Binding a helix and a strand edge on a Vibrio acyl-CoA thioesterase

A surface that mixes nonpolar side chains, charges and the exposed edge of a β-strand poses a chemical problem. A binder must displace water from all of them, yet offer new partners to the polar groups it covers. The site on this Vibrio acyl-CoA thioesterase was such a surface.

Target sequence, possibly one domain of the protein: MELLQDYPIITEIPVAWGEMDALNHVNNVVYFRYFETARLDYFAGLELMEEMATTGIGPVLSETQCRYKLPVTYPDTLLVGSRVTAIEEDRFTMEYQIVSKKLGKVTTVGEATVVMFDFKKQQKARVPERLRNAISATESNT

Starting 68-residue minibinder: SNMSYKEETLRNISDFLRDQGWSWSDVEFIVETPDGEEVRAENREELEEVLDEYGEEELSFWIRRKNV

The two are predicted to dock like this:
């Protein structure tokens, strides 16, 4: 899809009726859950959670943001693009873009900051070189 | 449902925080108002005041952990 051509990972999410609120569209907080689903889909391609199970070093969310362009209403199916736009020593930044299949338009954009954390030592950790390379390879496939 | 936009928003935030393993005390909010200003809400009560002021407007906001 051209609206998501810069996003290497695209996650398909059907809108649930219960996600609608009193304003008759998807509640604004629900979009953070859509970003989370897309983030985990991105991570699956990196085998990040498997690496965390072995090393004790894994991702923690430190910040997430959502900006709304158009409301989403049930029924709909969302295409959530996710990408990494910056990698630093101990963290990386993800961006999201949501396209509504019903509207054929971008409805929502978002961000998340993911910090690598050593759960055994209870402190921040460096982004492992394997993970940095895997992210770079994923982003090269767009 | 008879649940207001504010009540549904707060419930959705509570559910999101619980799924992350966070409490309301672990986070702060930055809300972009319809006027284009950013307002910081450091706890649930301050966020409730922002939601009261702007009523049924869909607000863009950040959720940020205080200690990460």
């Amino acid at each position: 899809m051209e609206l998501l051509q810069d996003y290497p990972i695209i996650t398909e999410i059907p809108v649930a009726w219960g996600e609608m609120d009193a304003l008759n569209h998807v509640n604004n907080v629900v979009y953070f859950r859509y970003f989370e689903t897309a983030r985990l889909d991105y991570f699956a391609g990196l085998e990040l959670m498997e690496e965390m199970a072995t090393t004790g070093i894994g991702p923690v969310l430190s910040e997430t943001q959502c900006r709304y362009k158009l409301p989403v209403t049930y029924p709909d199916t969302l295409l959530v693009g996710s990408r990494v736009t910056a990698i630093e020593e101990d963290r990386f930044t993800m961006e999201y873009q949501i396209v509504s299949k019903k509207l054929g338009k971008v409805t929502t954009v978002g961000e998340a900051t993911v910090v690598m954390f050593d759960f055994k030592k209870q402190q921040k950790a460096r982004v492992p070189e394997r993970l940095r390379n895997a992210i770079s390879a994923t982003e090269s496939n767009t | 449902s008879n649940m207001s936009y504010k009540e549904e928003t707060l419930r959705n935030i509570s559910d999101f925080l619980r799924d992350q393993g966070w409490s309301w005390s672990d986070v702060e909010f930055i809300v972009e108002t319809p006027d284009g200003e950013e307002v910081r809400a450091e706890n649930r009560e301050e966020l409730e005041e922002v939601l009261d002021e702007y009523g049924e407007e869909e607000l863009s906001f950040w959720i940020r952990r205080k200690n990460v």

All structures and binding outcomes here were computer predictions, not measurements.

The binder's first helix lay against the target's loop around Asp21 and the helix bearing Val29 and Phe32. Its third strand paired with the target's strand from Ser62 to Cys66. Each mutant was made from the baseline, the best design up to that point, and compared with it. All mutations were in the binder.

The first mutant combined p.Thr9Val and p.Phe61Met. Helical Thr9 had hydrogen bonded to target Asn27, while Phe61, in the third strand, had rested on target Val29 and Phe32. Relative to the baseline, the predicted interaction was weaker, and the pair was dropped. Valine lacked the hydroxyl for the bond, and methionine kept the backbone pairing and Phe32 contact but lost Val29. Either loss could have been responsible.

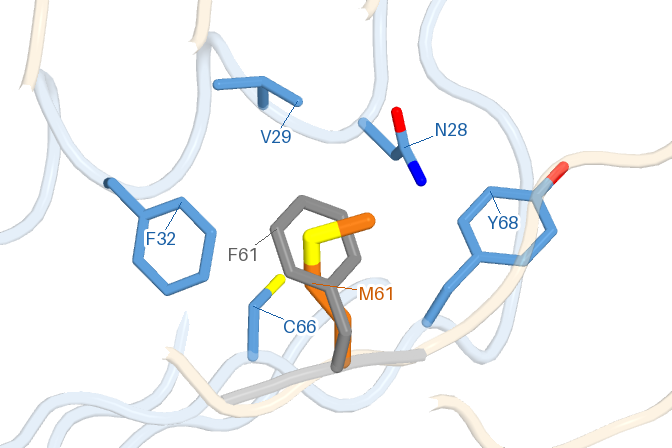
The p.Phe61Met mutation near target Val29, Phe32 and Cys66, with the old side chain gray, the new one orange and target residues blue. Only one of the repeated predictions is pictured each time, with dashes for its possible hydrogen bonds; the description keeps to bonds found in a majority of the models.

Next came p.Glu56Arg and p.Ile63Leu. Glu56, in a loop, had only grazed target Leu23; Ile63 had lain on target Phe32 and paired its backbone with Thr64. The modelled hold on the target was essentially unchanged, so the baseline stayed. Leucine reproduced isoleucine's contacts, as a similar aliphatic residue might, and arginine remained peripheral.

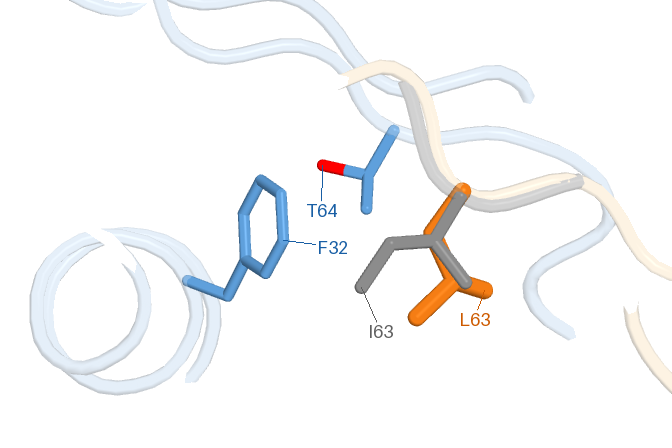
The p.Ile63Leu mutation beside target Phe32 and Thr64.

The single mutation p.Ile13Asp replaced a helix residue that had sat against target Val29. Predicted affinity fell sharply, and the mutant was rejected. No reliable bound structure emerged. A carboxylate facing valine would shed water without gaining a partner, a plausible cause.

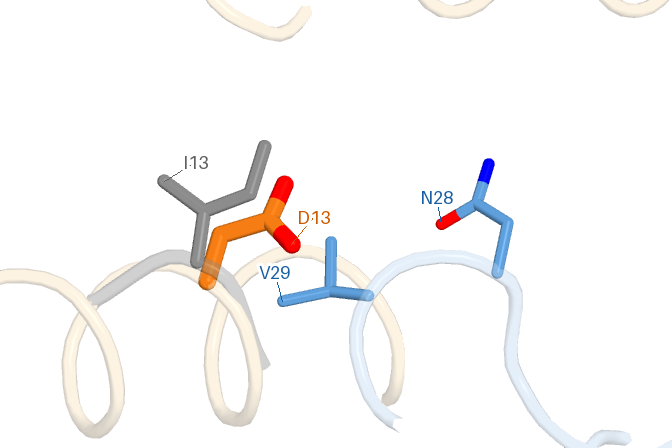
The p.Ile13Asp mutation with target Asn28 and Val29.

One helical turn along, p.Phe16Trp altered a residue that had leaned on target Phe32. The computed grip was no tighter or looser, and phenylalanine was kept. Tryptophan also reached target Arg33, Leu61 and Thr64, so there was apparently room for a larger ring but no reward for it.

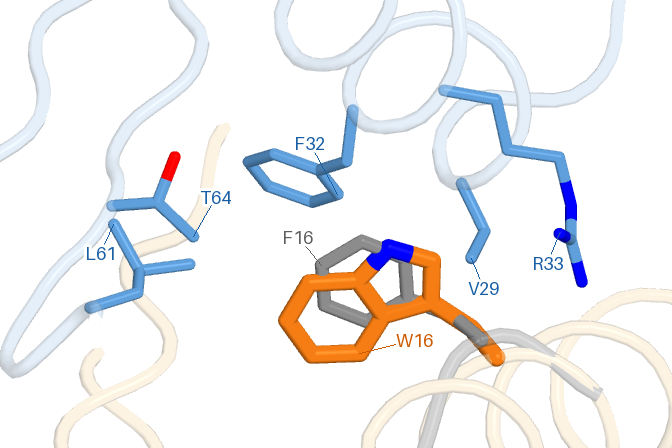
The p.Phe16Trp mutation among target Val29, Phe32, Arg33, Leu61 and Thr64.

Another mutant paired p.Glu8Leu with p.Trp62Glu. Helical Glu8 had hydrogen bonded to the backbone of target Ala22 while lying near the like charge of Asp21. Trp62, in the third strand, had covered target Glu63 and Gln65, hydrogen bonding to the latter. This mutant was predicted to associate less readily and was discarded. Both bonds disappeared, and Glu62 lay near target Glu63 and Glu111. Leucine had relieved a repulsion, but glutamate probably introduced another.

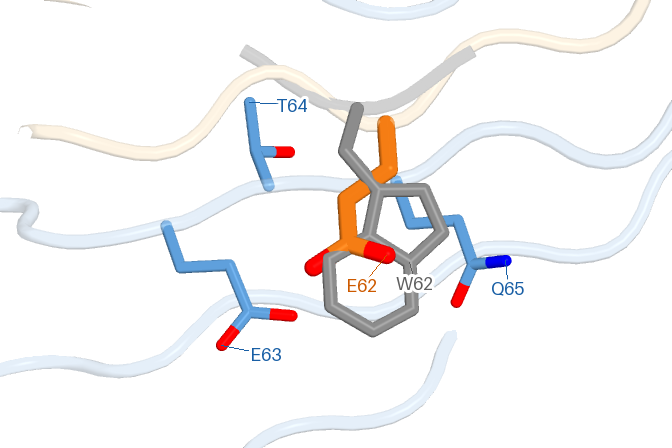
The p.Trp62Glu mutation opposite target Glu63, Thr64 and Gln65.

The mutations p.Tyr5Asp and p.Arg65Tyr lay at opposite ends of the interface. Helical Tyr5 had touched target Asp21 and Leu23 and hydrogen bonded to Asn28; Arg65 had paired its backbone with target Ser62. The model suggested far lower affinity, and neither was kept. The complex could not be placed with confidence. Exchanging a ring for an acid beside Asp21 was a plausible cause, although the new tyrosine could not be excluded.

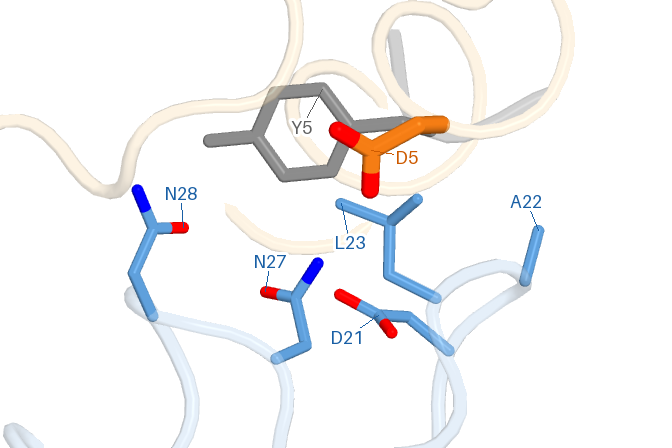
The p.Tyr5Asp mutation with target Asp21, Leu23 and Asn28.

The conservative pair p.Glu56Asp and p.Leu59Ile changed loop residues that had brushed target Leu23, and target Asn28 and Tyr68, respectively. The predicted interaction was neither stronger nor weaker, leaving the baseline in place. Aspartate settled against Leu23 and isoleucine stayed marginal, suggesting that little depended on these changes.

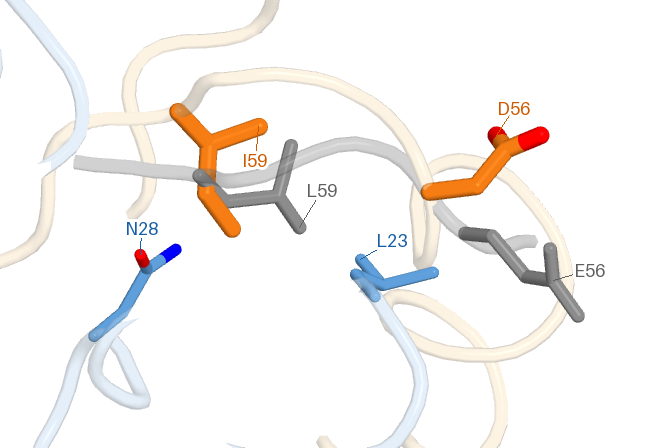
The p.Leu59Ile and p.Glu56Asp mutations near target Leu23 and Asn28.

Then p.Ile13Ala shortened the side chain resting on target Val29, and p.Glu56Tyr enlarged the one skirting target Leu23. The modelled hold remained about the same, and neither was adopted. Alanine scarcely reached Val29, while tyrosine lay against Leu23. A loss and a gain may have cancelled, or position 13 may have tolerated a small residue much better than a charged one.

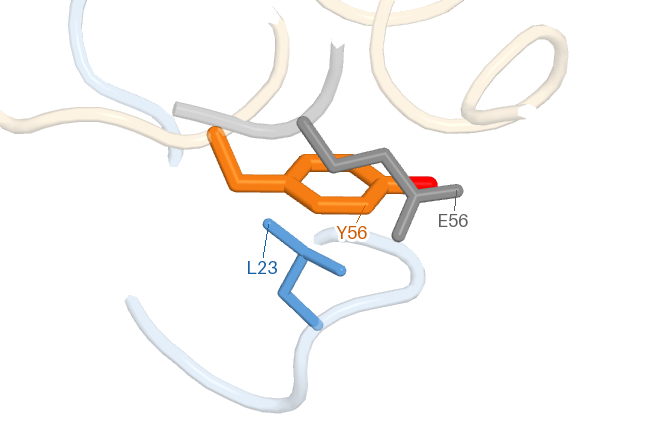
The p.Glu56Tyr mutation beside target Leu23.

With p.Phe16Glu, an acid replaced the helix ring adjoining target Phe32. Predicted affinity slipped, so phenylalanine remained. Glutamate still touched Phe32, but binder Asp15 lost its backbone hydrogen bond to target Arg33, and binder Asp19 lay near the like charge of target Glu36. Since tryptophan had been tolerated, the position seemed to prefer a nonpolar surface.

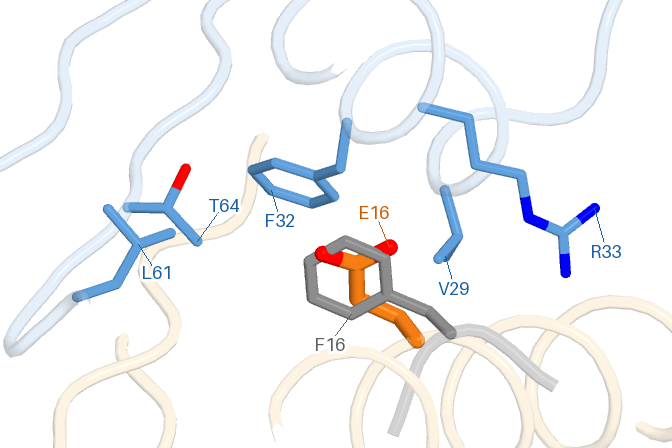
The p.Phe16Glu mutation among target Val29, Phe32, Arg33, Leu61 and Thr64.

The p.Thr9Val mutation returned alongside p.Gln20Asn. The original helix residues had hydrogen bonded to target Asn27 and Glu36, respectively. The computed grip was looser, and the pair was set aside. Valine lay on target Val29, the shorter asparagine hardly reached Glu36, and both bonds were gone, as was that of binder Asp15. Both Val9 mutants had fared worse, implicating the hydroxyl, although neither isolated it.

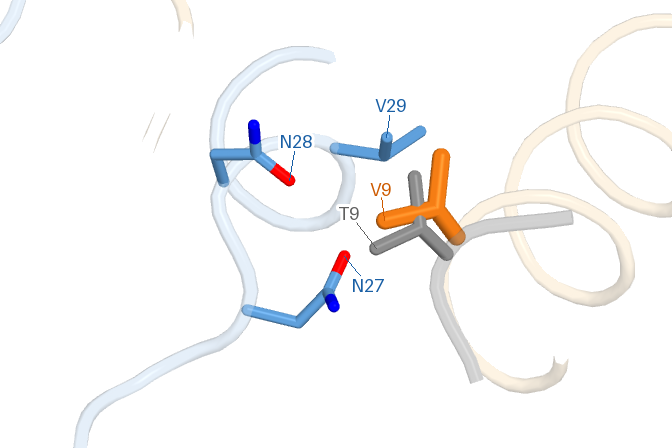
The p.Thr9Val mutation near target Asn27, Asn28 and Val29.

Also in the helix, p.Asn12Tyr was combined with p.Asp15Lys. Asn12 had hydrogen bonded to target Asn27 and touched Val29; Asp15 had bonded through its backbone to target Arg33. The mutant was expected to associate about as readily as the baseline, which was retained. Tyrosine spread over target Asn27, Val29 and Val30 and bonded to the Gly18 backbone, whereas lysine made no lasting contact. Gains and losses may have balanced.

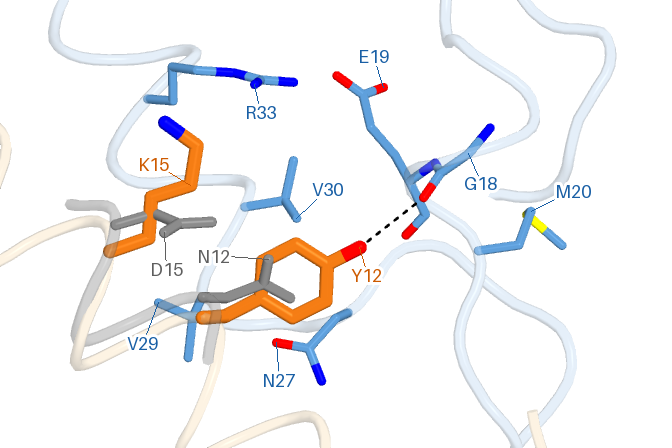
The p.Asn12Tyr and p.Asp15Lys mutations with target Gly18, Asn27, Val29, Val30 and Arg33.

The mutation p.Gln20Arg put a positive charge on the helix where glutamine had bonded to target Glu36. The model left affinity about where it was, and glutamine stayed. Arginine formed a salt bridge with Glu36 but also approached target Arg39, so repulsion may have offset the attraction.

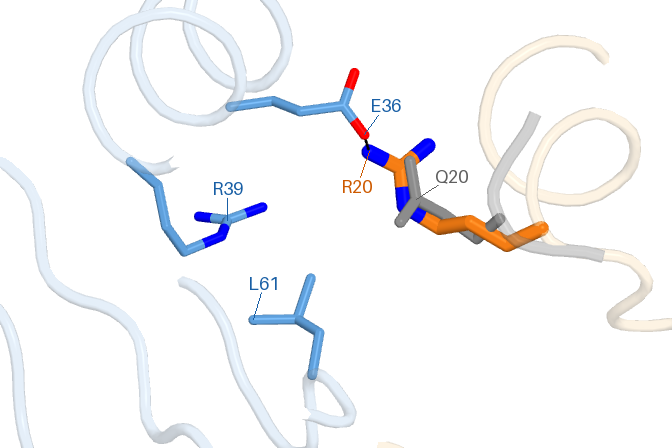
The p.Gln20Arg mutation near target Glu36, Arg39 and Leu61.

In the third strand, p.Arg65Thr replaced a residue that had engaged target Ser62 through its backbone. The predicted interaction became stronger, and this mutant became the baseline. Threonine preserved the pairing and added side-chain contact with Ser62. Compact and β-branched, it favors strand geometry and may have steadied this end of the sheet.

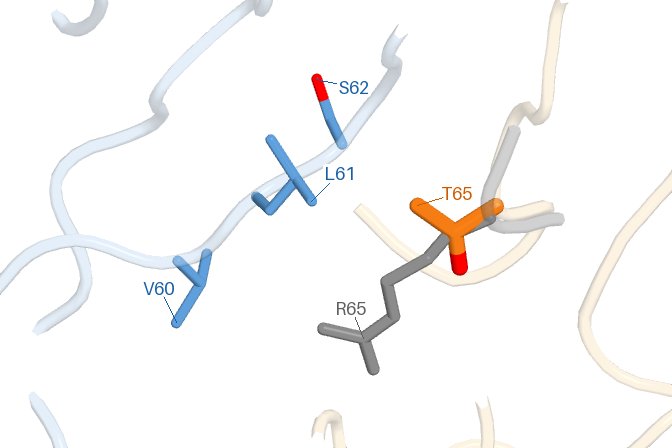
The p.Arg65Thr mutation beside target Val60, Leu61 and Ser62.

On that background came p.Glu8Gln and p.Trp62Arg. Glu8 had bonded to the backbone of target Ala22 near acidic Asp21, and Trp62 had lain across target Glu63 and Gln65. The modelled hold tightened, and both were carried forward. Glutamine kept the bond without the repelling charge, something leucine had not managed. Arginine kept the packing and formed a salt bridge with Glu63, which glutamate would have repelled. Both plausibly suited their acidic neighbors, but their contributions were not separated.

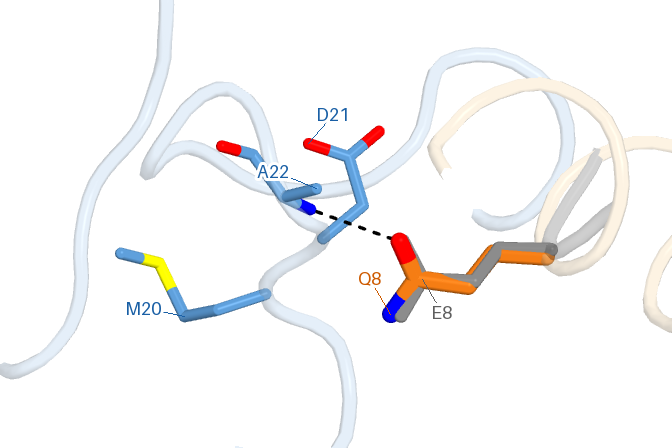
The p.Glu8Gln mutation near target Met20, Asp21 and Ala22.

The next mutant added p.Ile13Phe and p.Ser60Asn. Ile13 had contacted target Val29, and Ser60, in the third strand, now rested against target Tyr68. Predicted affinity climbed, and both joined the baseline. Phenylalanine spanned target Val29 and Phe32, while asparagine lay along target Arg67 and hydrogen bonded to the Tyr68 backbone. Broader nonpolar cover, the new bond or both could have accounted for the gain.

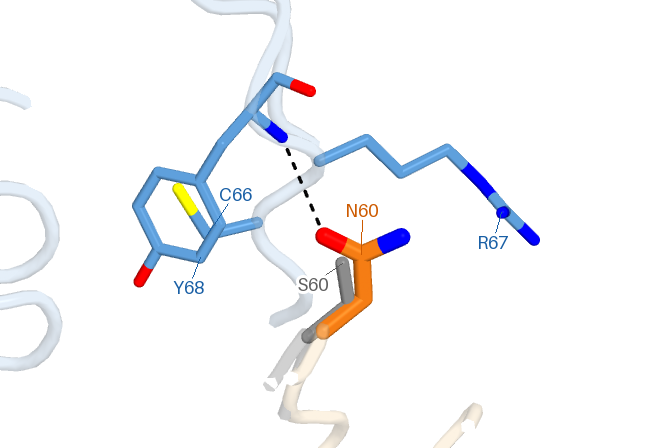
The p.Ser60Asn mutation beside target Cys66, Arg67 and Tyr68.

Positive charges were then introduced by p.Phe13Lys and p.Glu32Arg. Phe13 had covered target Val29 and Phe32, and Glu32, in the first strand, had formed a salt bridge with target Arg67. The computed grip was far looser, and the mutant was rejected. Lysine left the nonpolar patch and bonded to target Asn28, arginine found no stable partner, and binder Thr9 lost its bond to target Asn27. As with aspartate, charge at position 13 was a likely culprit, though the broken salt bridge may have contributed.

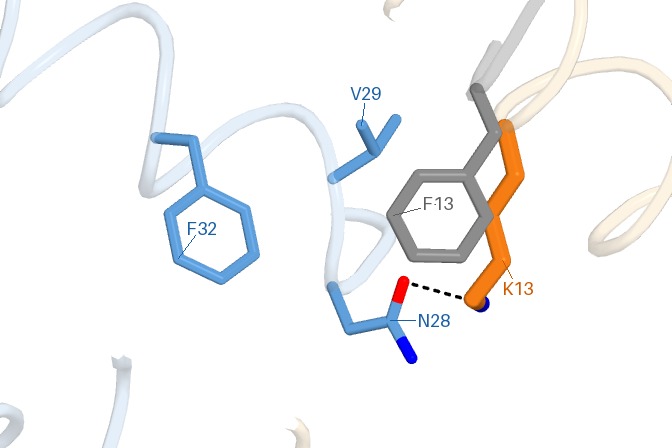
The p.Phe13Lys mutation with target Asn28, Val29 and Phe32.

The pair p.Glu32Ser and p.Glu58Arg altered the same partner of target Arg67 and a loop residue that had skimmed target His25 and Asn28. The mutant was predicted to associate about as readily as the baseline and was not adopted. Serine had no persistent contact, while arginine lay against target Tyr68. Unless that contact compensated, the salt bridge mattered little, which pointed further toward Lys13 in the preceding mutant.

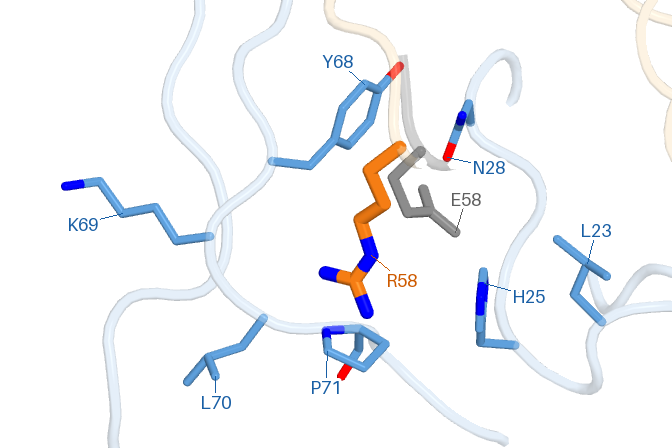
The p.Glu58Arg mutation near target Leu23, His25, Asn28 and Tyr68.

The best design therefore carried p.Glu8Gln, p.Ile13Phe, p.Ser60Asn, p.Trp62Arg and p.Arg65Thr. Its interface was modelled with confidence, and its predicted binding was far better than at the start.

Final binder sequence: SNMSYKEQTLRNFSDFLRDQGWSWSDVEFIVETPDGEEVRAENREELEEVLDEYGEEELNFRIRTKNV

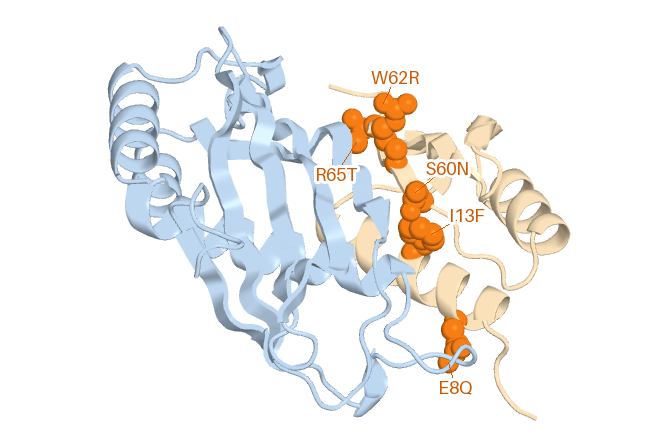
The final complex, with the target pale blue, the binder pale orange and the side chains that differ from the start as orange spheres.

The predictions favored nonpolar cover over the target's Val29 and Phe32, supplied by aromatic rings at binder positions 13, 16 and 61 and an aliphatic residue at 63. Beside this core, they favored backbone pairing with target Ser62, Thr64 and Cys66, with compact threonine at binder position 65. Arginine at 62, facing target Glu63, and asparagine at 60, reaching the target's Tyr68 backbone, were also preferred, though each was tested only with another mutation.

Along the binder's helix, the preferred partners were Tyr5 for target Leu23 and Asn28, neutral Gln8 for the Ala22 backbone, the Thr9 hydroxyl for Asn27, and a donor at 20 long enough to reach Glu36. Binder positions 32, 56, 58 and 59 appeared more forgiving. The predictions argued against charge at 13, an acid at 16, acids facing target Asp21 or Glu63, and giving up a hydrogen bond without a replacement.